Shaping an antibody Fv against a lipocalin-like protein

An arginine sits in a loop of our target, a lipocalin-like protein from Pseudonocardiaceae, where both chains of the starting antibody meet it: VH at its backbone and VL at its charged tip.

The target sequence: MHNPPVPDENLVGHWSDRDLYPHDPEYSEVVFRADGTGWTYWCSWSTEFTVERFRWRVTAPGVLEVEPAVRLSGTWSVVDGGTRHAVEDREPLGTTSFRTYRITDDPLVLELDRPIDTALGGTRFALLSREAVDPAPAHG

The starting design: VH: QVQLVQSGAEVKKPGSSVKVSCKASGGNFNDYYYHWVRQAPGQGLEWIGRIKPVLDTANYNQKFKGRATITADKSTSTAYMELSSLRSEDTAVYYCARQPLRFFNGFDYWGQGTLVTVSS VL: QIQLTQSPSSLSASVGDRVTITCSASSSKSLLYWYQQKPGKAPKAWIYYASRLQSGVPSRFSGSGSGTDYTLTISSLQPEDFATYYCQQEGTDEETFGGGTKVEIK

Predicted complex (target, then binder):
């Protein structure tokens, strides 16, 4: 009608492809927050990681607009009780792009036509949590 | 501080069931898998299964399907493993261990173990 | 169904010896970890990503390998290193441990 596009409630959450691709030496996450912000995370066995922060909105059924803001990259390490991320590079971004997506039922899987993080991201994710309020990994 | 505290030792008769608890503290319970691993006397480690409490989904070693039931109670931050139709071969120390859902950490913290003895 | 074969199952060595333990996976898609276990204690995470030492692990330990073949090496065995070492593979359907390698004092 005349209302602006709103975030798709089914997209909101913390998604991960780790459980979909066992034994993969790398994996990805994507987070969509209800306020129209989000981020991606990628990491590898070789201790590399990236985070890409973005804004998003659904502009038509199954059509996702992504406005990236910044890409962070560096190394991660296992520390007592957790994981530490050391940022070694920060690259501003700004080119808006689009994805098509679908969300399946049973199992609950998010599928994108191409990665949000075009360099390293995944395209199929299982839901980890609907509580997507925490900031991305890596930041002091 | 991260802790996994398990219930105490049990002596059981063949054919009965045992339920071992694992209470977690020092983190968000929903951020982890909770695994169950047993070790018979003088033997190696044997994975029984795991639960992902955030989605209430469990996976099992095929050997234990039909006998093992792994559950979690988010309100008490406690994982459980129940093993039914016990036999003398089930005598072992039963460990819980947690693994982050994220990143490439292994089983980073382990409970103290629960000895289950199955004898006539 | 993924299987991990550790060898040897046990070994005897002296303080100062170089010790090598092997772990072979039935699948080249292995994400491999090492654990140390002392008698009467729960296992401890020791090596992640096949080659990275957990915090607090002495630098005389190293891990290597990729695909299906992995090793844990102790360059100069110390008294506190006498333990059983297990490799472990992570997966979505099941987790698999190697049979263990018991390192004993000679």
């Amino acid at each position: 009608m005349h209302n602006p596009p709103v975030p798709d409630e089914n997209l909101v959450g913390h998604w991960s492809d780790r459980d979909l691709y066992p034994h993969d030496p790398e994996y990805s996450e994507v987070v969509f927050r209800a306020d129209g912000t989000g981020w991606t995370y990628w990491c590898s066995w070789s201790t590399e990681f990236t985070v890409e922060r973005f804004r998003w909105r659904v502009t038509a059924p199954g059509v996702l607009e992504v406005e990236p803001a910044v890409r962070l990259s560096g190394t991660w390490s296992v520390v007592d009780g957790g994981t530490r991320h050391a940022v070694e590079d920060r690259e501003p971004l700004g080119t808006t792009s689009f994805r098509t997506y679908r969300i399946t039922d049973d199992p609950l899987v998010l599928e994108l036509d191409r990665p949000i993080d075009t360099a390293l991201g995944g395209t199929r994710f299982a839901l980890l949590s609907r509580e997507a309020v925490d900031p991305a990994p890596a930041h002091g | 501080q991260v802790q996994l505290v398990q219930s105490g030792a049990e002596v059981k008769k063949p054919g009965s069931s045992v339920k071992v608890s694992c209470k977690a503290s020092g983190g968000n319970f929903n951020d982890y898998y909770y695994h169950w691993v047993r070790q018979a006397p003088g033997q190696g480690l044997e994975w029984i299964g795991r639960i992902k409490p955030v989605l209430d989904t469990a996976n099992y070693n095929q050997k234990f399907k039909g006998r093992a039931t792994i559950t979690a109670d988010k309100s008490t931050s406690t994982a459980y493993m129940e093993l039914s139709s016990l036999r003398s071969e089930d005598t072992a120390v039963y460990y819980c261990a947690r693994q982050p859902l994220r990143f490439f950490n292994g089983f980073d913290y382990w409970g103290q173990g629960t000895l289950v003895t199955v004898s006539s | 169904q993924i299987q991990l074969t550790q060898s040897p199952s046990s070994l005897s060595a002296s303080v100062g010896d170089r010790v090598t333990i092997t772990c072979s996976a039935s699948s080249s898609k292995s994400l491999l970890y090492w654990y140390q276990q002392k008698p009467g204690k729960a296992p401890k995470a020791w090596i992640y990503y096949a080659s990275r030492l957990q915090s607090g692990v002495p630098s005389r330990f190293s891990g290597s390998g990729s695909g299906t073949d992995y090793t844990l090496t102790i360059s100069s065995l110390q008294p506190e290193d006498f333990a059983t070492y297990y490799c472990q593979q992570e997966g979505t359907d099941e987790e698999t441990f190697g049979g263990g390698t018991k390192v004993e004092i000679k």

That arginine is R18. Nearby, the CDR-H3 loop of VH reaches acidic E29 and aromatic Y27, Y41 and W45, while VL covers P22 and H23. Binder residues always carry VH or VL here, and unmarked residues are the target's. Numbering is sequential along each chain, with no antibody scheme. Every structure and every shift in binding comes from computation, not measurement. Each step edits the template, meaning the best design so far.

1. What happens with two new tyrosines, VH F104Y and VL E90Y? Predicted binding is about the same, and the template stays. In CDR-H3, VH F104 lies against a broad patch including P25, Y27, W45 and W76, of which the tyrosine keeps only Y27. In CDR-L3, VL Y90 trades a salt bridge with R18 for packing against R18 and P22 and hydrogen bonds to D19 and H23. Losses and gains may cancel.

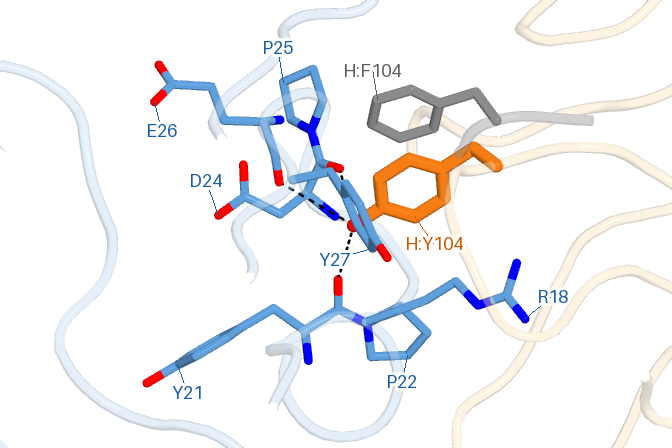
VH F104Y, with the old side chain gray and the new one orange, near target residues including P25, E26 and Y27 in blue. Here and below, any dashes link polar atoms that lie close in one sampled model; the description keeps to bonds found in a majority of the models.

2. How about VH N105F with VL L31V? The pair is predicted to strengthen binding and becomes the template. VH N105, in CDR-H3, hydrogen-bonds to T83, whereas the phenylalanine rests against both T83 and V78, whose methyl groups plausibly suit a nonpolar ring. In CDR-L1, VL V31 meets P22 and H23, where the leucine met W45. VL Y49 also gains a hydrogen bond to the D24 backbone, while VL Y48 loses its hold on V78. Either edit could supply the benefit.

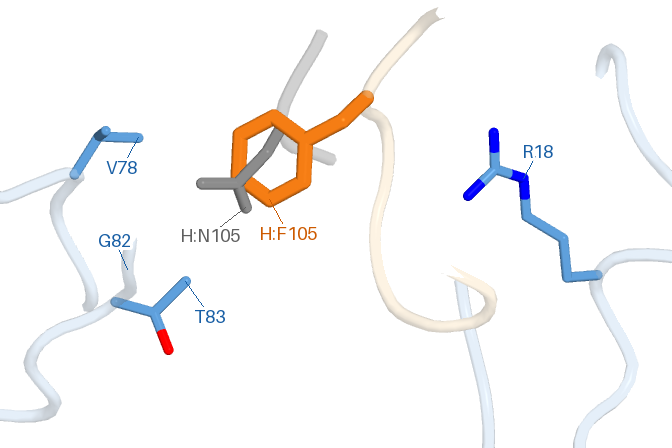
VH N105F with target residues R18, V78, G82 and T83.

3. What follows from VH R102Y and VL K29R? Predicted binding is much weaker. In the template, VH R102 of CDR-H3 forms a salt bridge with E29, while VL K29 of CDR-L1 only grazes H23. The variant cannot be placed reliably, so its contacts are unknown, but removing the charge opposite E29 seems the likelier cause.

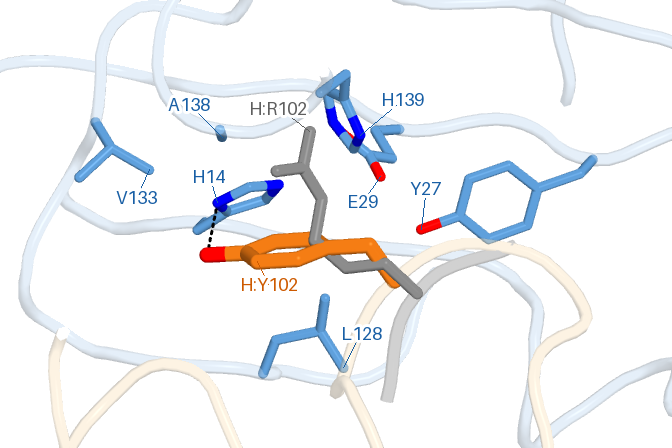
VH R102Y near target residues H14, Y27, E29 and V133.

4. Where do two CDR-H1 edits, VH D31S and VH Y33K, take us? This design outperforms the template in silico and replaces it. VH K33 turns the tyrosine's hydrogen bond with D19 into a salt bridge, although it also approaches the positive R18. Neither aspartate nor serine at VH 31 makes a lasting contact. Both edits make the loop more positive, which may suit this acid-rich site.

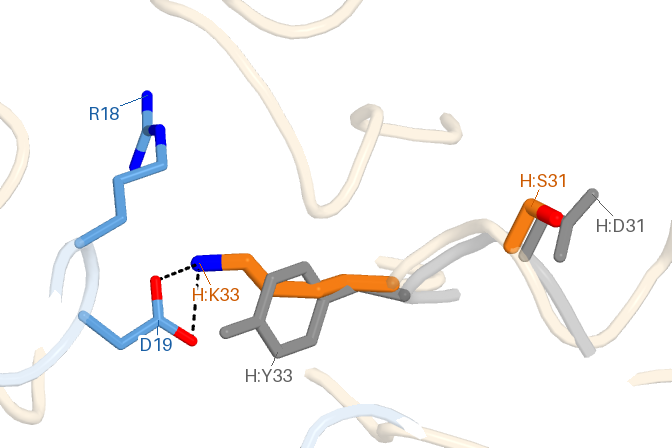
VH Y33K and VH D31S with target residues R18 and D19.

5. What do you expect of VH L101I and VL R52K? They are predicted to weaken binding sharply, and neither is kept. In CDR-H3, VH I101 retains the leucine's contact with L128 and adds D19. In CDR-L2, VL K52 still leans on W45 but lacks the arginine's hydrogen bond to its backbone. That bond may matter, though such modest changes do not explain so large a drop.

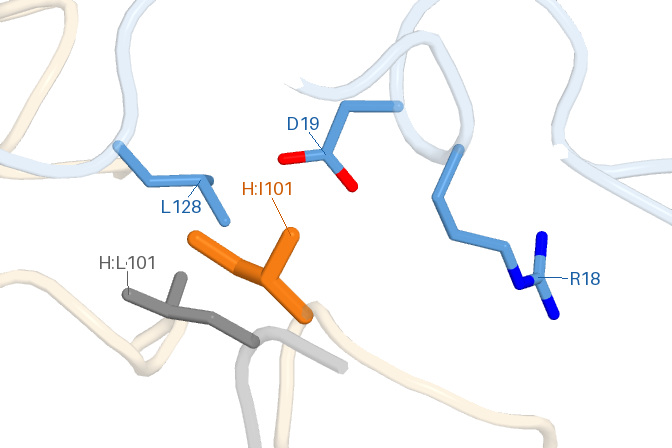
VH L101I beside target residues R18, D19 and L128.

6. And if two side chains are shortened, through VL Y48A and VL Q89N? The variant underperforms in silico. Framework residue VL Y48 only brushes V78, as VL Q89 of CDR-L3 does H23, and neither replacement holds a steady contact. VH R102 also loses its packing against E29. Perhaps the original residues support the binding loops, since their direct contacts explain little.

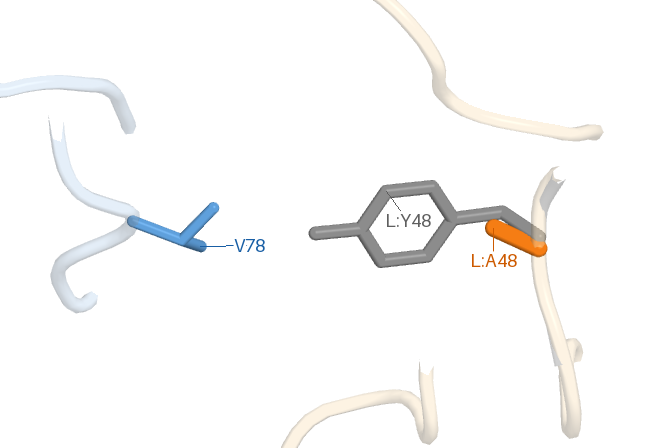
VL Y48A and target residue V78.

7. How do VH L55D and VH P100L fare? Predicted binding is stronger, and both enter the template. In CDR-H2, VH L55 rests against L127, whereas the aspartate skims L128, S129 and R130. In CDR-H3, VH L100 just reaches G82, where proline had no stable partner. The whole binder shifts: VH K33 and VH K52 give up their salt bridges to D19, while VH S31 hydrogen-bonds to D134, VH K52 bonds to the L128 backbone, and VH L101 meets V133. The gain may owe more to this new seating than to either side chain's own contacts.

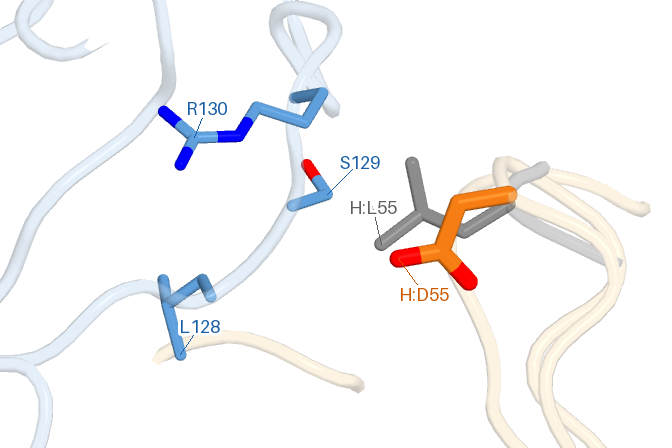
VH L55D near target residues L128, S129 and R130, with the old binder laid onto the new pose.

8. What comes of VH F103L together with VL Y49F? The pair underperforms badly in silico, leaving no trustworthy pose. In the template's CDR-H3, VH F103 nestles among Y27, Y41 and T83, with backbone hydrogen bonds to R18 and Y27. VL Y49, in CDR-L2, touches W45 and hydrogen-bonds to the backbone of P22 and D24. One edit removes an aromatic ring and the other a hydroxyl, and either loss could be costly.

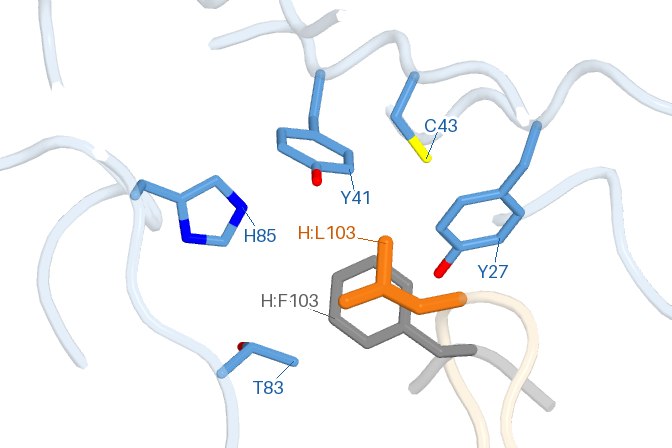
VH F103L among target residues Y27, Y41, C43, T83 and H85.

9. Suppose we make VH S31I and VL V31Y: what then? Predicted binding is weaker, so the template stands. VH I31 replaces the serine's hydrogen bond to D134 with packing against V133 and D134. VL Y31 presses against R18 and P22 and bonds to the R18 backbone, where valine only grazes P22 and H23. Meanwhile, VH R102 loses a salt bridge with D134. The added packing may not repay the polar contacts lost at that acid.

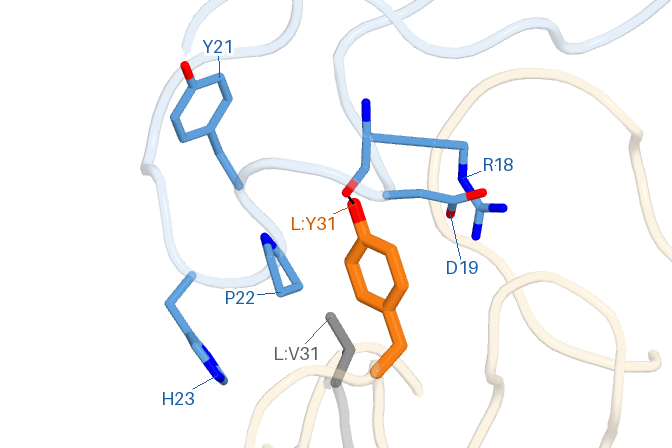
VL V31Y near target residues R18, D19, P22 and H23.

10. What is the effect of VH R102I with VL S30N? These edits are predicted to weaken binding greatly, and the complex becomes too uncertain to read. The template's VH R102 bridges both E29 and D134 while lying along H14 and V133, and a short, uncharged isoleucine cannot pair with either acid. VL S30, in CDR-L1, has a backbone hydrogen bond with H23 that asparagine could in principle keep, so suspicion falls mainly on the VH edit.

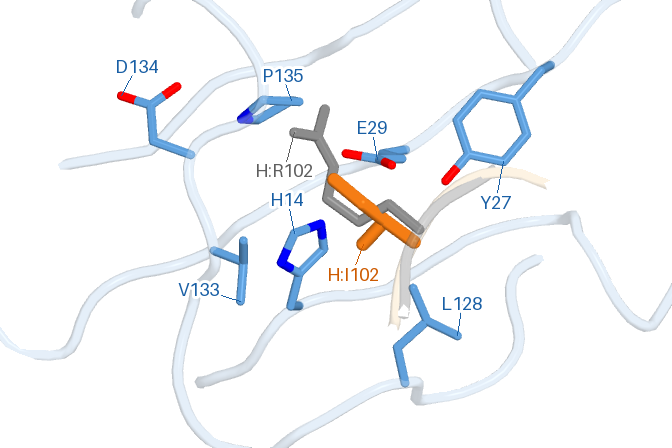
VH R102I near target residues H14, E29, V133 and D134.

11. What about exchanging aromatic rings, with VH Y109F and VL Y33W? In silico, the result underperforms by a wide margin. Lacking the hydroxyl, VH F109 of CDR-H3 loses its hydrogen bond to D80 and merely brushes G81. In CDR-L1, VL W33 loses the tyrosine's faint contact with R18. The binder shifts, regaining the D19 salt bridges but surrendering the contacts that VH S31, VH K52 and VH L101 acquired in step 7. The D80 bond may help hold the template's seating, or tryptophan's bulk may disturb it.

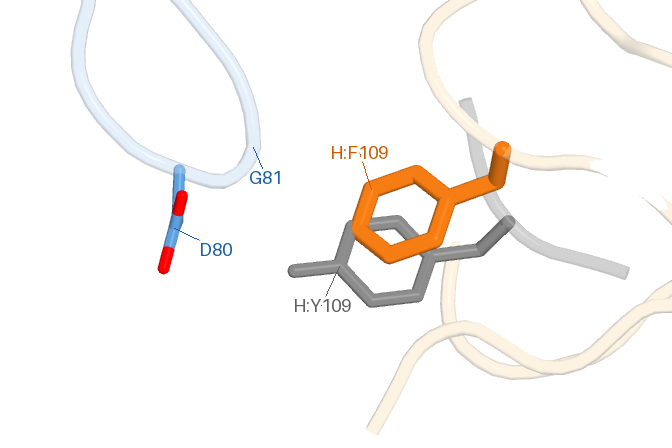
VH Y109F beside target residues D80 and G81.

12. How does the design respond to VH R102E and VL Y49R? Predicted binding is far weaker, and no dependable arrangement emerges. In the template's pose, glutamate would face E29 and D134, turning the salt bridges of VH R102 into likely repulsion. The VL edit removes the ring that meets W45 and the hydroxyl suited to the backbone of P22 and D24. Both changes may contribute.

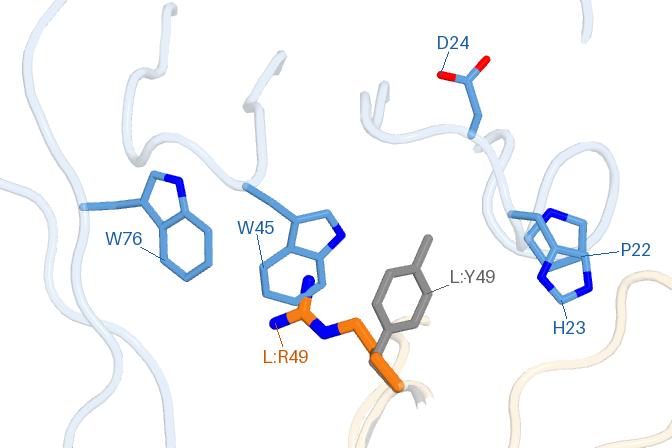
VL Y49R near target residues P22, D24 and W45, with the variant laid onto the earlier design's pose.

13. What if both edits fall in CDR-H3, as VH R102Y and VH F104I? This variant heavily underperforms the template in silico, with its position on the target unresolved. Tyrosine lacks the charge that pairs with E29 and D134, and isoleucine lacks the flat face that VH F104 offers to R18, P22, Y27 and W45. The echo of step 3 points toward the arginine, although neither step isolates it.

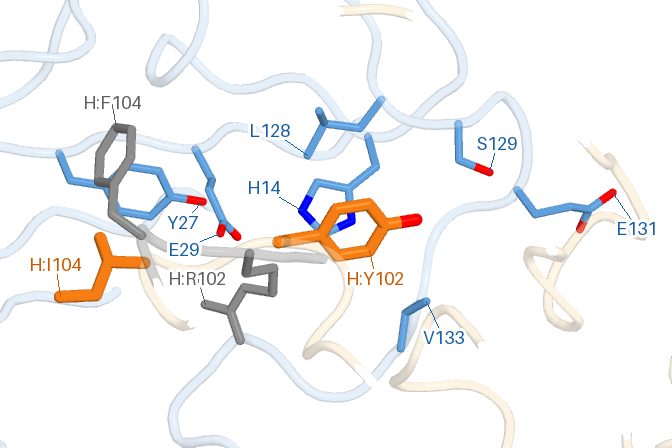
VH R102Y and VH F104I with target residues including H14, Y27, E29 and V133.

14. Which way do VH F103Y and VL K29V move the design? They are predicted to weaken binding severely, and no credible pose is found. VL K29 has only glancing contact with P22 and H23, whereas VH F103 sits among Y27, Y41 and T83. An added hydroxyl may lack room or a partner there. Taken with the leucine of step 8, this suggests a pocket suited to a plain aromatic ring.

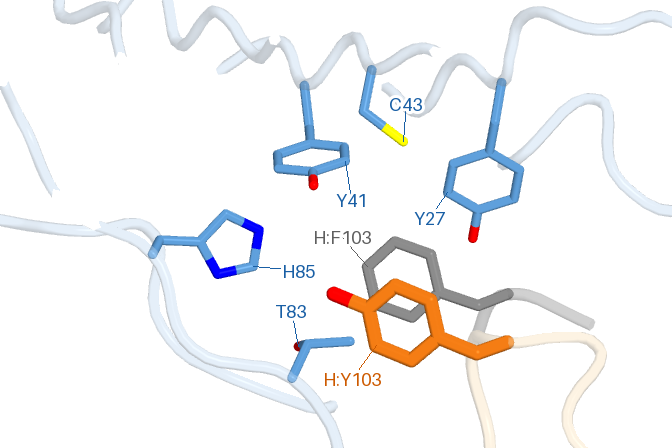
VH F103Y among target residues Y27, Y41, T83 and H85, with the variant laid onto the earlier design's pose.

15. What would you guess for VH S31R and VL R52I? Predicted binding is much weaker, and the new contacts cannot be assigned. The edits remove the serine that bonds to D134 and the arginine that lies against W45. VH R31 might seem a natural partner for D134, but it could crowd VH R102, which already pairs with that acid. Alternatively, as step 5 hints, W45 may favor the flat, charged end of VL R52.

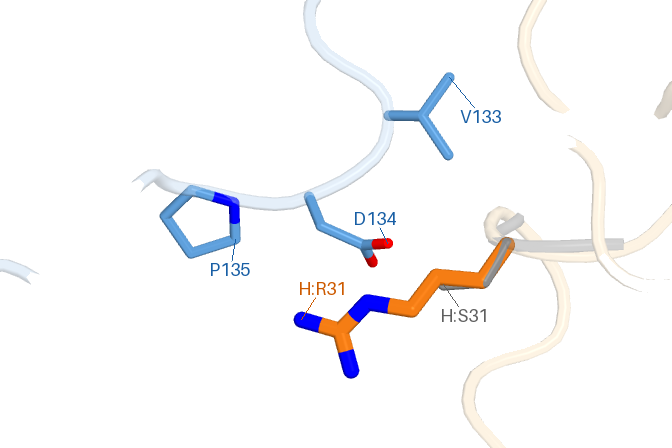
VH S31R near target residues V133, D134 and P135, with the variant laid onto the earlier design's pose.

The best design overall is the template from step 7: VH: QVQLVQSGAEVKKPGSSVKVSCKASGGNFNSYKYHWVRQAPGQGLEWIGRIKPVDDTANYNQKFKGRATITADKSTSTAYMELSSLRSEDTAVYYCARQLLRFFFGFDYWGQGTLVTVSS VL: QIQLTQSPSSLSASVGDRVTITCSASSSKSVLYWYQQKPGKAPKAWIYYASRLQSGVPSRFSGSGSGTDYTLTISSLQPEDFATYYCQQEGTDEETFGGGTKVEIK

It carries VH D31S, VH Y33K, VH L55D, VH P100L, VH N105F and VL L31V. Its interface is modelled with confidence, and it far outperforms the starting design in silico.

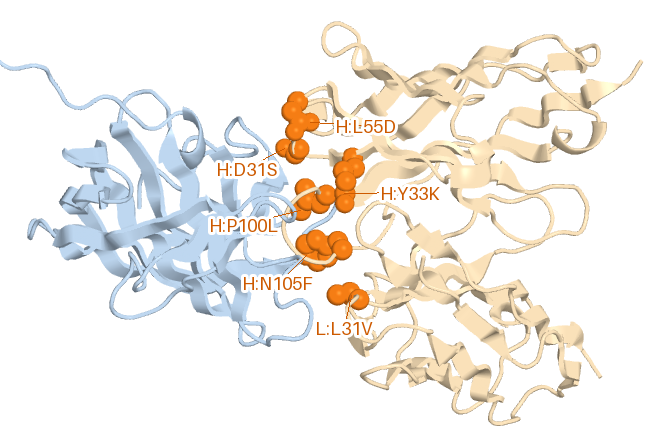
The final complex, with the target pale blue, the binder pale orange and the side chains that differ from the start as orange spheres.

So what does this target want? Because the edits come in pairs, each preference is an inference. The predictions favor an interface carried by CDR-H3: a positive VH R102 between E29 and D134, a plain ring at VH F103 among Y27, Y41 and T83, another at VH F104 against Y27 and W45, and nonpolar VH F105 over V78 and T83. Around that core they favor hydroxyl groups, with small VH S31 facing D134, VH Y109 facing D80 and VL Y49 facing the backbone of P22 and D24, along with VL R52 against W45.

The predictions argue against neutralizing or reversing the charge of VH R102, reshaping VH F103, stripping those hydroxyls, or adding bulk at VH 31 and VL 31. Salt bridges to D19 appear expendable when the binder is seated toward V133 and D134.